The starting design is an antibody Fv that sets loops from both its heavy chain (HC) and its light chain (LC) against a patch of helices and loops on magnesium-dependent phosphatase-1 from Sulfolobaceae.

Target sequence: MIKIVVFDADKTLWDHYNISIFKKPYKLINENSIEDSEGNRLTLFPEVRDTLKSLKDMGLFIGLATWNLPEKTYEILDLLKIREYFDIITSKDYPFKFIFIAEIIDKMREKGIYLKPDEIMFIDDRRVHFGNTWLYLGNIKCLEMWSDIIHHKQILEKIKSF

Starting design: VH: EVQLVQSGAEVKKPGESLKISCKGSGYDVDYSNIGWVRQMPGKGLEWMGMIAYYNGATRYSPSFQGQVTISADKSITTAYLQWSSLKASDTAMYYCARIKGYNVVDDDFPWGQGTLVTVSS VL: DIVMTQTPLSSPVTLGQPASISCRSSQSVVEDFTYTFLSWLQQRPGQPPRLLIYKVSNRASGVPDRFSGSGAGTDFTLKISRVEAEDVGVYYCMQNDLGLYTFGGGTKVEIK

Predicted starting complex, target first:
């Protein structure tokens, strides 16, 4: 049974490929969209907000593993009003995604929450991250966004099938 | 119209076992967790632990870990609190409460009426 | 484990006067986790607890506007601007740490 879902951010939660290029100040265009000082925009994918809420309502933990600086990540999540859905965030300018998942596992263990690999779902738009995740962390349920899942509500279906 | 109805009051002797229940209605079990709360006579509230109906996962407060068992039967929307061997110090009111998920983020936080457990020789 | 410390333990107040209840957590989890959710409960004599405030400052349905919550980090406050006879009871703060809840010790509000 799945106990935690770990998301990537860029191209998984929102449509922009790399928020590291965004320049302050940021402003909310509508409840789901942000624009930076240079006209760069991102928009949450349509089902993201409802899916995060449903995962929380099921009593699952939600993590974020993103290759972005933490200050930028937190500010964007706060503007979009979705930060409260994430129980743990690993946001670093770091090249290896599996290290972020390992940090999530370790920090949850420090809180007395012991996660087996098959209780962890990892969702990323780039399948290239899954090989090292399996190699170093075991049988984690890795799903490629826009391939294994083509819209976010399917995550709920995948969770129930495991 | 969420309702939580707890089993009736119990009078027990030390060493006896006991299983009390919390039957819910008016909510989707896959989106519900049941917490158990102890209130000893004249004392405050103590969180005992919680169970998620979806996956049966439990998390106990440290002082209750190993002292009680929290379980659920999703098919009848019922959560249970169980002792294998009661002590006089288990005399208390026991409440169940339903949380959608495990964070209280809205006003949908109903409580049962309570079950009084009295343990005396 | 997070310990929640409430003060005062007892708050006798004259009808129509304000009451203020403080809740302090032993540590903040903000750096490791994004948020801790703080709630306030009311337990009237002979009744189960009921939710007053969720997410620090949001009043539950049917809770009068004389109740307000505030705070951040480790320090939180419940205020009753004008205490009424129906407000007699015990008030608890409640905090969640990844599915592990803890209560404050309670504050008894009574009319003097």
């Amino acid at each position: 049974m799945i106990k935690i879902v770990v998301f990537d951010a860029d191209k998984t939660l929102w449509d922009h490929y790399n928020i590291s290029i965004f320049k302050k100040p940021y402003k909310l265009i509508n409840e789901n969209s942000i624009e930076d000082s240079e006209g760069n925009r991102l928009t949450l994918f349509p089902e993201v907000r409802d899916t995060l809420k449903s995962l929380k309502d099921m009593g699952l933990f939600i993590g974020l593993a993103t290759w972005n600086l933490p200050e930028k990540t937190y500010e964007i999540l706060d503007l979009l009003k979705i930060r409260e859905y994430f129980d743990i965030i690993t946001s670093k300018d770091y090249p290896f995604k599996f290290i972020f998942i390992a940090e999530i596992i370790d920090k949850m263990r420090e809180k007395g929450i012991y996660l087996k690999p098959d209780e962890i779902m990892f969702i990323d738009d780039r399948r290239v991250h899954f090989g090292n995740t399996w190699l170093y962390l075991g049988n984690i349920k890795c799903l490629e966004m826009w391939s294994d899942i083509i819209h976010h509500k399917q995550i709920l279906e995948k969770i129930k099938s495991f | 119209e969420v309702q939580l109805v707890q089993s009736g009051a119990e009078v027990k002797k030390p060493g006896e076992s006991l299983k009390i229940s919390c039957k819910g209605s008016g909510y989707d079990v896959d989106y519900s967790n049941i917490g158990w709360v102890r209130q000893m006579p004249g004392k405050g509230l103590e969180w005992m632990g919680m169970i998620a109906y979806y996956n049966g996962a439990t998390r106990y407060s440290p002082s209750f870990q190993g002292q009680v068992t929290i379980s659920a039967d999703k098919s009848i929307t019922t959560a249970y609190l169980q002792w294998s061997s009661l002590k006089a110090s288990d005399t208390a009111m026991y409440y169940c409460a339903r949380i959608k998920g495990y964070n209280v983020v809205d006003d949908d936080f109903p409580w049962g009426q309570g079950t009084l457990v009295t343990v005396s020789s | 484990d997070i310990v929640m410390t409430q003060t005062p333990l007892s708050s006798p107040v004259t009808l129509g006067q304000p009451a203020s209840i403080s809740c302090r957590s032993s540590q903040s989890v903000v750096e490791d986790f994004t948020y801790t959710f703080l709630s306030w409960l009311q337990q009237r004599p002979g009744q189960p607890p009921r939710l007053l405030i969720y997410k620090v400052s949001n009043r539950a349905s049917g809770v009068p506007d004389r109740f307000s919550g505030s705070g951040a980090g480790t320090d939180f406050t419940l205020k009753i601007s004008r205490v009424e006879a129906e407000d007699v009871g015990v008030y608890y703060c409640m905090q969640n740490d990844l599915g592990l809840y803890t209560f404050g010790g309670g504050t008894k509000v009574e009319i003097k």

Residues are numbered sequentially along each chain, and those without an HC or LC label belong to the target. HC Tyr31 lies against the helix bearing Ser54, Asp57 and Met58, and HC Tyr54 sits among Met1, Met58, Leu60 and Ile159. HC Tyr102 hydrogen-bonds to Lys56 and Asp87. LC Leu98 covers a patch around Phe61 and Ile113, while salt bridges join LC Lys55 to Glu84 and LC Asp97 to Lys111.

Every structure and effect described here is a prediction, with no binding measurement behind it. Each candidate is compared with the reference, the best design up to that point.

The first candidate has valine in place of HC Ala52, in CDR-H2, and the swap is predicted to be advantageous. Alanine only grazes Met58, whereas valine rests against Gly59. A glycine leaves the target backbone accessible, and a small branched side chain plausibly fills the space above it. The gain comes even though HC Tyr102 loses its hydrogen bonds to Lys56 and Asp87. This candidate becomes the reference.

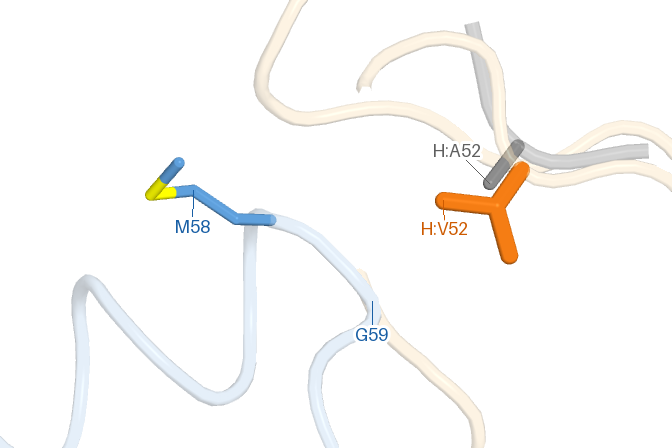
Valine in place of HC Ala52, near Met58 and Gly59, with the old side chain gray, the new one orange and target residues blue. Each close-up shows one of several predicted models, with close polar atoms joined by dashes; the discussion ignores those that don't recur across predictions.

Tyrosine in place of LC Phe33, in CDR-L1, is predicted to be tolerated. The phenylalanine lies against Ile88 and Lys111, while the tyrosine meets Tyr74 instead. One aromatic contact surface seems to be traded for another of similar worth, and the reference stands.

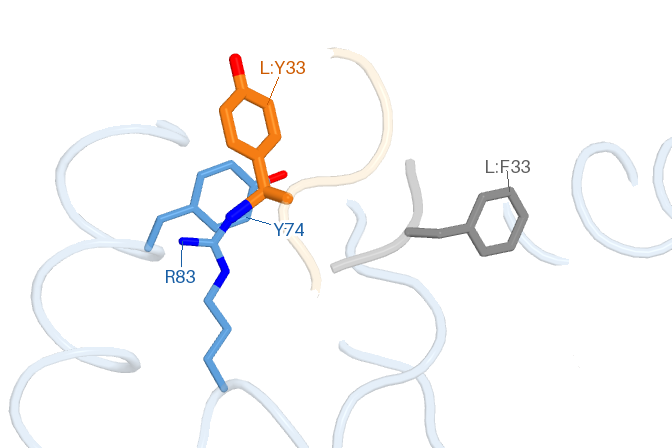
Tyrosine in place of LC Phe33, with Tyr74 and Arg83, the old binder overlaid on the new pose.

In CDR-H2, glycine in place of HC Tyr54 is predicted to be damaging. The tyrosine nestles among Met1, Met58, Leu60 and Ile159 and hydrogen-bonds to the Ile159 backbone. Glycine keeps only a faint contact with Met1, probably leaving this hydrophobic cluster uncovered. The tyrosine stays.

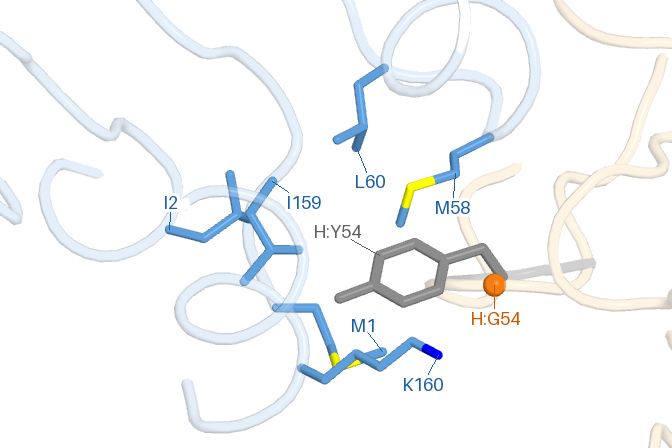
Glycine in place of HC Tyr54, with Met1, Met58, Leu60 and Ile159.

A candidate with phenylalanine in place of LC Tyr35, in CDR-L1, comes out neutral in the prediction. Contact with Glu84 lapses, but backbone-mediated hydrogen bonds appear between LC Glu31 and Tyr74 and between LC Asp32 and Ile89. These changes may offset each other, and the swap is not carried forward.

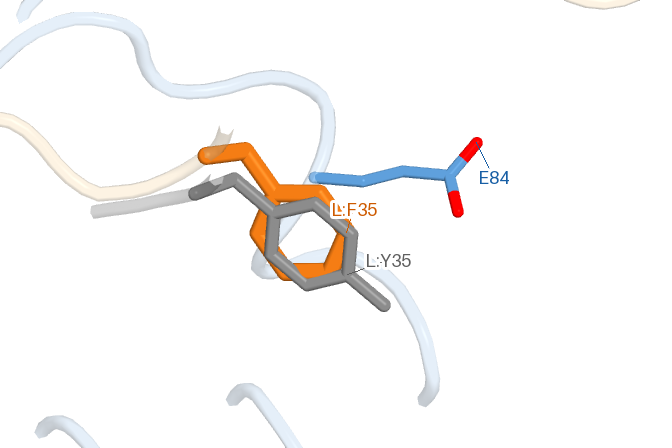
Phenylalanine in place of LC Tyr35, shown with Glu84.

Glycine in place of HC Arg59, in CDR-H2, is predicted to be damaging. Arginine reaches across to hydrogen-bond with the backbone of Lys111 and leans on Ile113, while glycine makes no lasting contact. A long side chain tipped with hydrogen-bond donors appears to suit this site, and the reference keeps it.

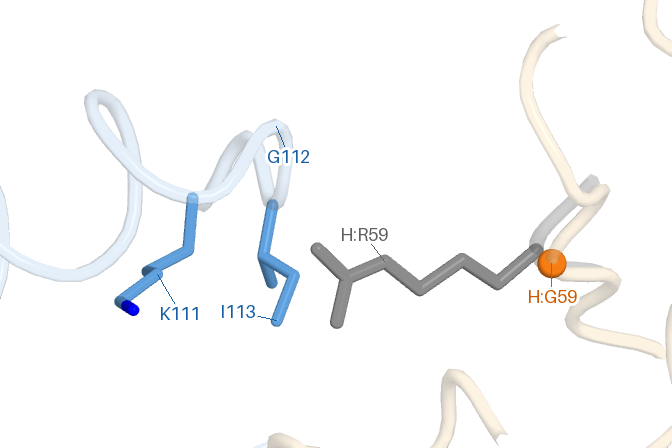
Glycine in place of HC Arg59, with Lys111, Gly112 and Ile113.

With glutamate in place of LC Leu98, in CDR-L3, the predicted effect is damaging. Leucine touches Phe61, Asp87, Met108, Lys111 and Ile113. Glutamate retains only Phe61 and Asp87, and the neighbouring LC Asp97 no longer rests against Lys111. The likely cost is twofold: hydrophobic contact is lost, and a negative charge is brought close to that of Asp87. Leucine is retained.

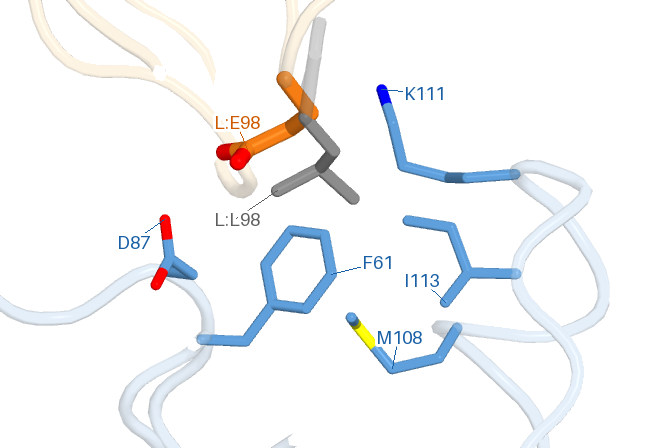
Glutamate in place of LC Leu98, with Phe61, Asp87, Met108, Lys111 and Ile113.

Histidine in place of HC Ser32, in CDR-H1, is predicted to be damaging and is set aside. Both side chains merely brush Asp57, so the contacts do not explain the result.

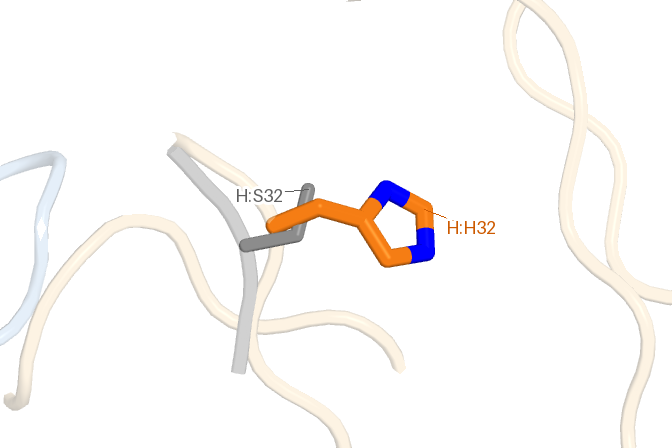
Histidine in place of HC Ser32, with no target residue near enough to show.

Isoleucine in place of LC Tyr35 is predicted to be tolerated. Like phenylalanine, it gives up the contact with Glu84, this time without new bonds elsewhere. That suggests the tyrosine's contact is worth little. The reference is unchanged.

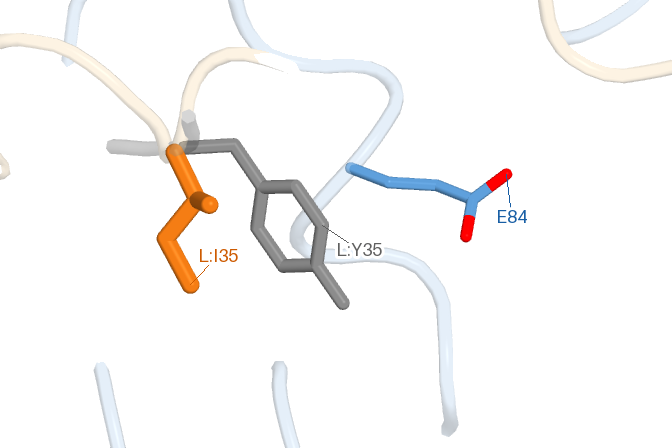
Isoleucine in place of LC Tyr35, shown with Glu84.

In CDR-H3, serine in place of HC Asn103 is predicted to be advantageous. Asparagine skims Lys56 and Asp87, and serine has no persistent contact with the target. A smaller polar side chain may be easier for the loop to accommodate, but no new interaction accounts for the gain. The serine joins HC Val52 in the reference.

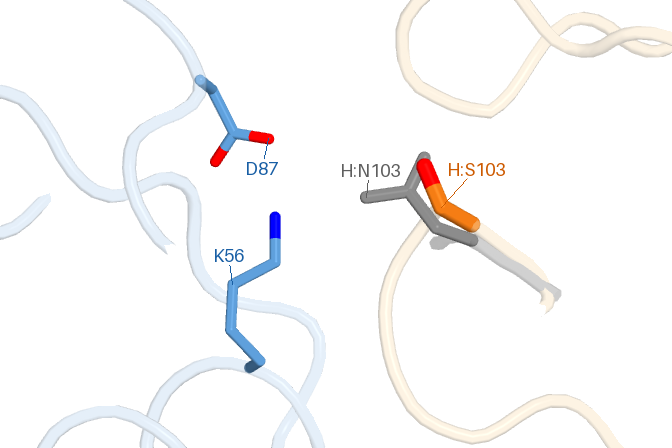
Serine in place of HC Asn103, with Lys56 and Asp87.

The next candidate has valine in place of HC Tyr54, a swap predicted to be damaging. Valine reaches Met58 but loses Met1, Leu60 and Ile159, along with the hydrogen bond to the target backbone. Hydrophobic character alone seems insufficient here without the ring's reach or its hydroxyl, and the swap is dropped.

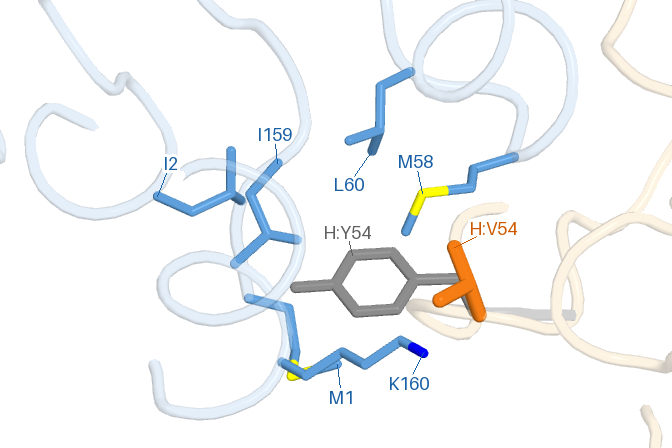
Valine in place of HC Tyr54, with Met1, Met58, Leu60 and Ile159.

Valine in place of LC Tyr35 is predicted to be tolerated, and the reference stays as it is. In this reference the tyrosine is only just in touch with Glu84. Valine holds no regular contact, while the adjacent LC Thr34 gains a hydrogen bond to the backbone of Arg83. With phenylalanine, isoleucine and valine all neutral, this side chain appears to contribute little.

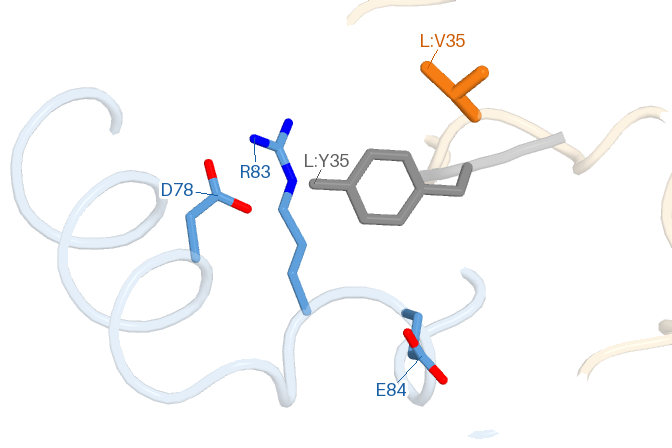
Valine in place of LC Tyr35, with Asp78, Arg83 and Glu84.

For valine in place of HC Tyr31, in CDR-H1, the predicted effect is severely damaging. The tyrosine spans Ser54, Asp57 and Met58, about a turn of helix, whereas valine meets Asp57 alone. A broad, flat ring can probably cover this surface in a way that a short branched group cannot. The reference keeps its tyrosine.

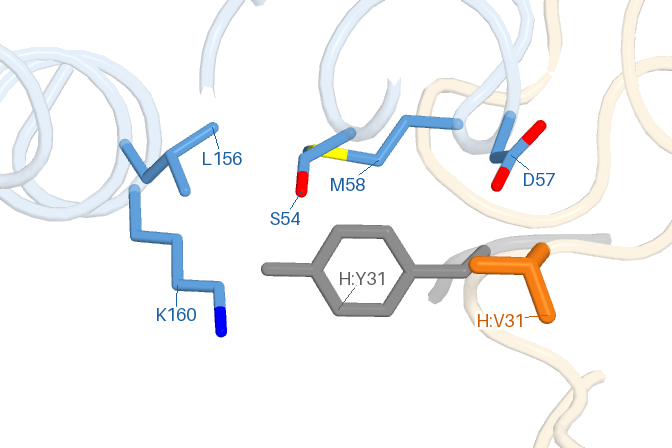
Valine in place of HC Tyr31, with Ser54, Asp57, Met58, Leu156 and Lys160.

Aspartate in place of HC Phe109, in CDR-H3, is predicted to be advantageous. Neither residue holds a contact with the target, and the new interactions appear in CDR-H1. There HC Tyr31 gains a hydrogen bond to Lys160, and HC Asn33 gains hydrogen bonds to the backbone of Asp57 and Met58. The effect is presumably indirect, perhaps a change in how the heavy-chain loops settle against the helix. This candidate becomes the reference.

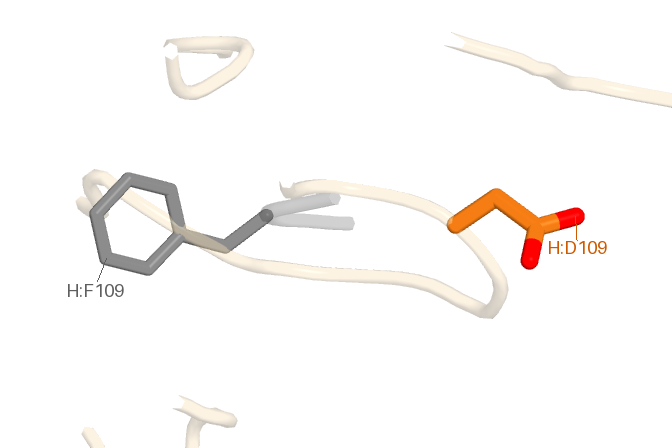
Aspartate in place of HC Phe109, the old binder overlaid on the new pose, with no target residue near enough to show.

Glycine in place of HC Asn33, in CDR-H1, is predicted to be severely damaging and is not kept. The hydrogen bonds to the Asp57 and Met58 backbone vanish. The loss also spreads: HC Asp30 comes away from Lys160, and HC Tyr54 gives up both its packing against Ile2 and its hydrogen bond to that residue's backbone. An amide is well suited to the free backbone groups at the end of a helix, and this one may hold the surrounding contacts in register.

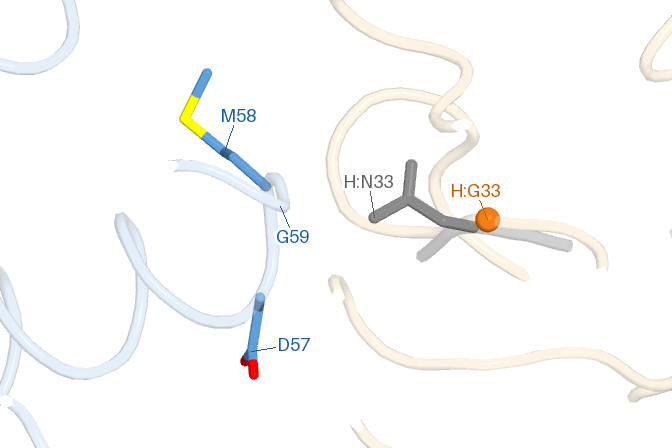
Glycine in place of HC Asn33, with Asp57, Met58 and Gly59.

Glycine in place of HC Tyr54, now made in the current reference, is predicted to be severely damaging. Here the tyrosine contacts Met1, Ile2, Met58, Leu60 and Ile159 and hydrogen-bonds to the backbone of Ile2 and Ile159. Glycine scarcely reaches Met1. In addition, HC Asp30 loses its packing against Lys160, HC Tyr31 its hydrogen bond to Lys160, and HC Asn33 its bond to the Asp57 backbone. The same swap costs more than it did earlier, possibly because more of the interface now depends on the ring. The tyrosine remains.

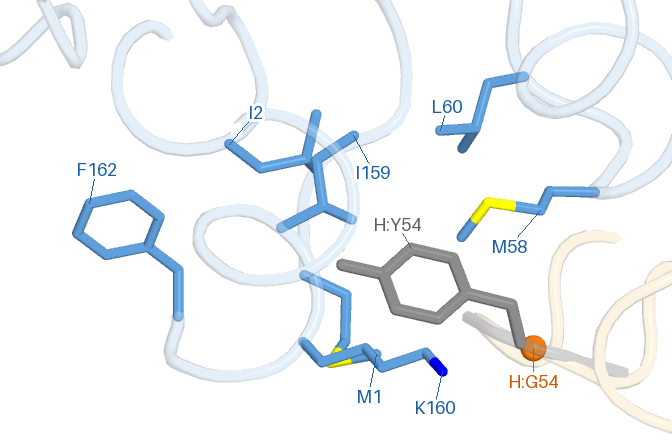
Glycine in place of HC Tyr54, with Met1, Ile2, Met58, Leu60, Ile159 and Lys160.

Aspartate in place of LC Val29, in CDR-L1, is predicted to be tolerated. Valine's glancing contact with Lys111 disappears, and a hydrogen bond forms between the backbones of LC Thr34 and Asp87. The aspartate finds no stable partner on the target, which may be why its charge matters little. The reference stands.

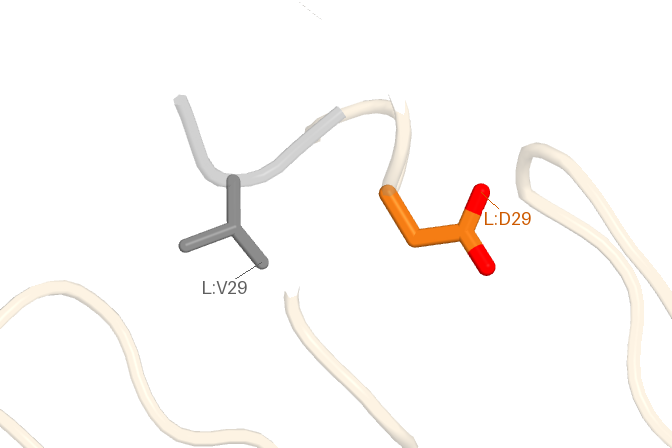
Aspartate in place of LC Val29, the old binder overlaid on the new pose, with no target residue near enough to show.

The best design overall has valine in place of HC Ala52, serine in place of HC Asn103 and aspartate in place of HC Phe109. It is predicted to be far better than the starting design, and its interface is modelled with confidence.

Final design: VH: EVQLVQSGAEVKKPGESLKISCKGSGYDVDYSNIGWVRQMPGKGLEWMGMIVYYNGATRYSPSFQGQVTISADKSITTAYLQWSSLKASDTAMYYCARIKGYSVVDDDDPWGQGTLVTVSS VL: DIVMTQTPLSSPVTLGQPASISCRSSQSVVEDFTYTFLSWLQQRPGQPPRLLIYKVSNRASGVPDRFSGSGAGTDFTLKISRVEAEDVGVYYCMQNDLGLYTFGGGTKVEIK

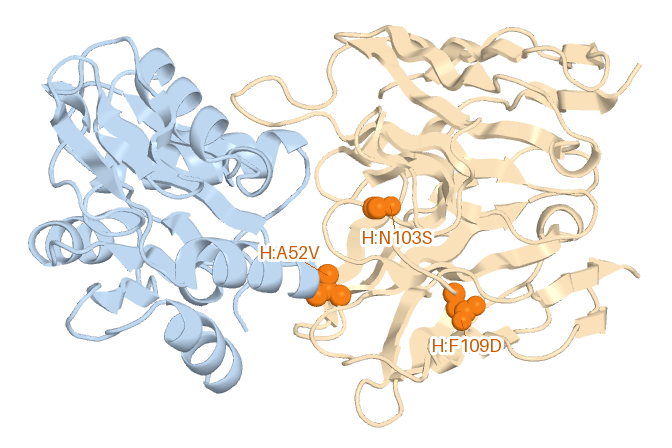
The whole final complex, with the target pale blue, the binder pale orange and the side chains that differ from the start as orange spheres.

Against this target, the predictions favor a binder centred on the helix end at Asp57 and Met58 and the hydrophobic cluster beside it. They favor tyrosine at HC 31 to cover the helix, asparagine at HC 33 to bond with its backbone, and tyrosine at HC 54 to combine broad hydrophobic contact with hydrogen bonds. A small branched residue at HC 52 adds contact at Gly59. Around Phe61, Lys111 and Ile113, they favor nonpolar leucine at LC 98 and the long reach of arginine at HC 59. The final model also has salt bridges from HC Asp30 to Lys160, HC Lys100 to Asp57, LC Asp32 to Lys107, LC Lys55 to Glu84 and LC Asp97 to Lys111, although no candidate tests them directly.

Away from direct contact, serine at HC 103 and aspartate at HC 109 are preferred, while LC 29, LC 33 and LC 35 accept the swaps tried without benefit. The changes to avoid, by these predictions, are cutting back the side chains at HC 31, HC 33, HC 54 or HC 59, putting histidine at HC 32, and setting a negative charge at LC 98 next to Asp87.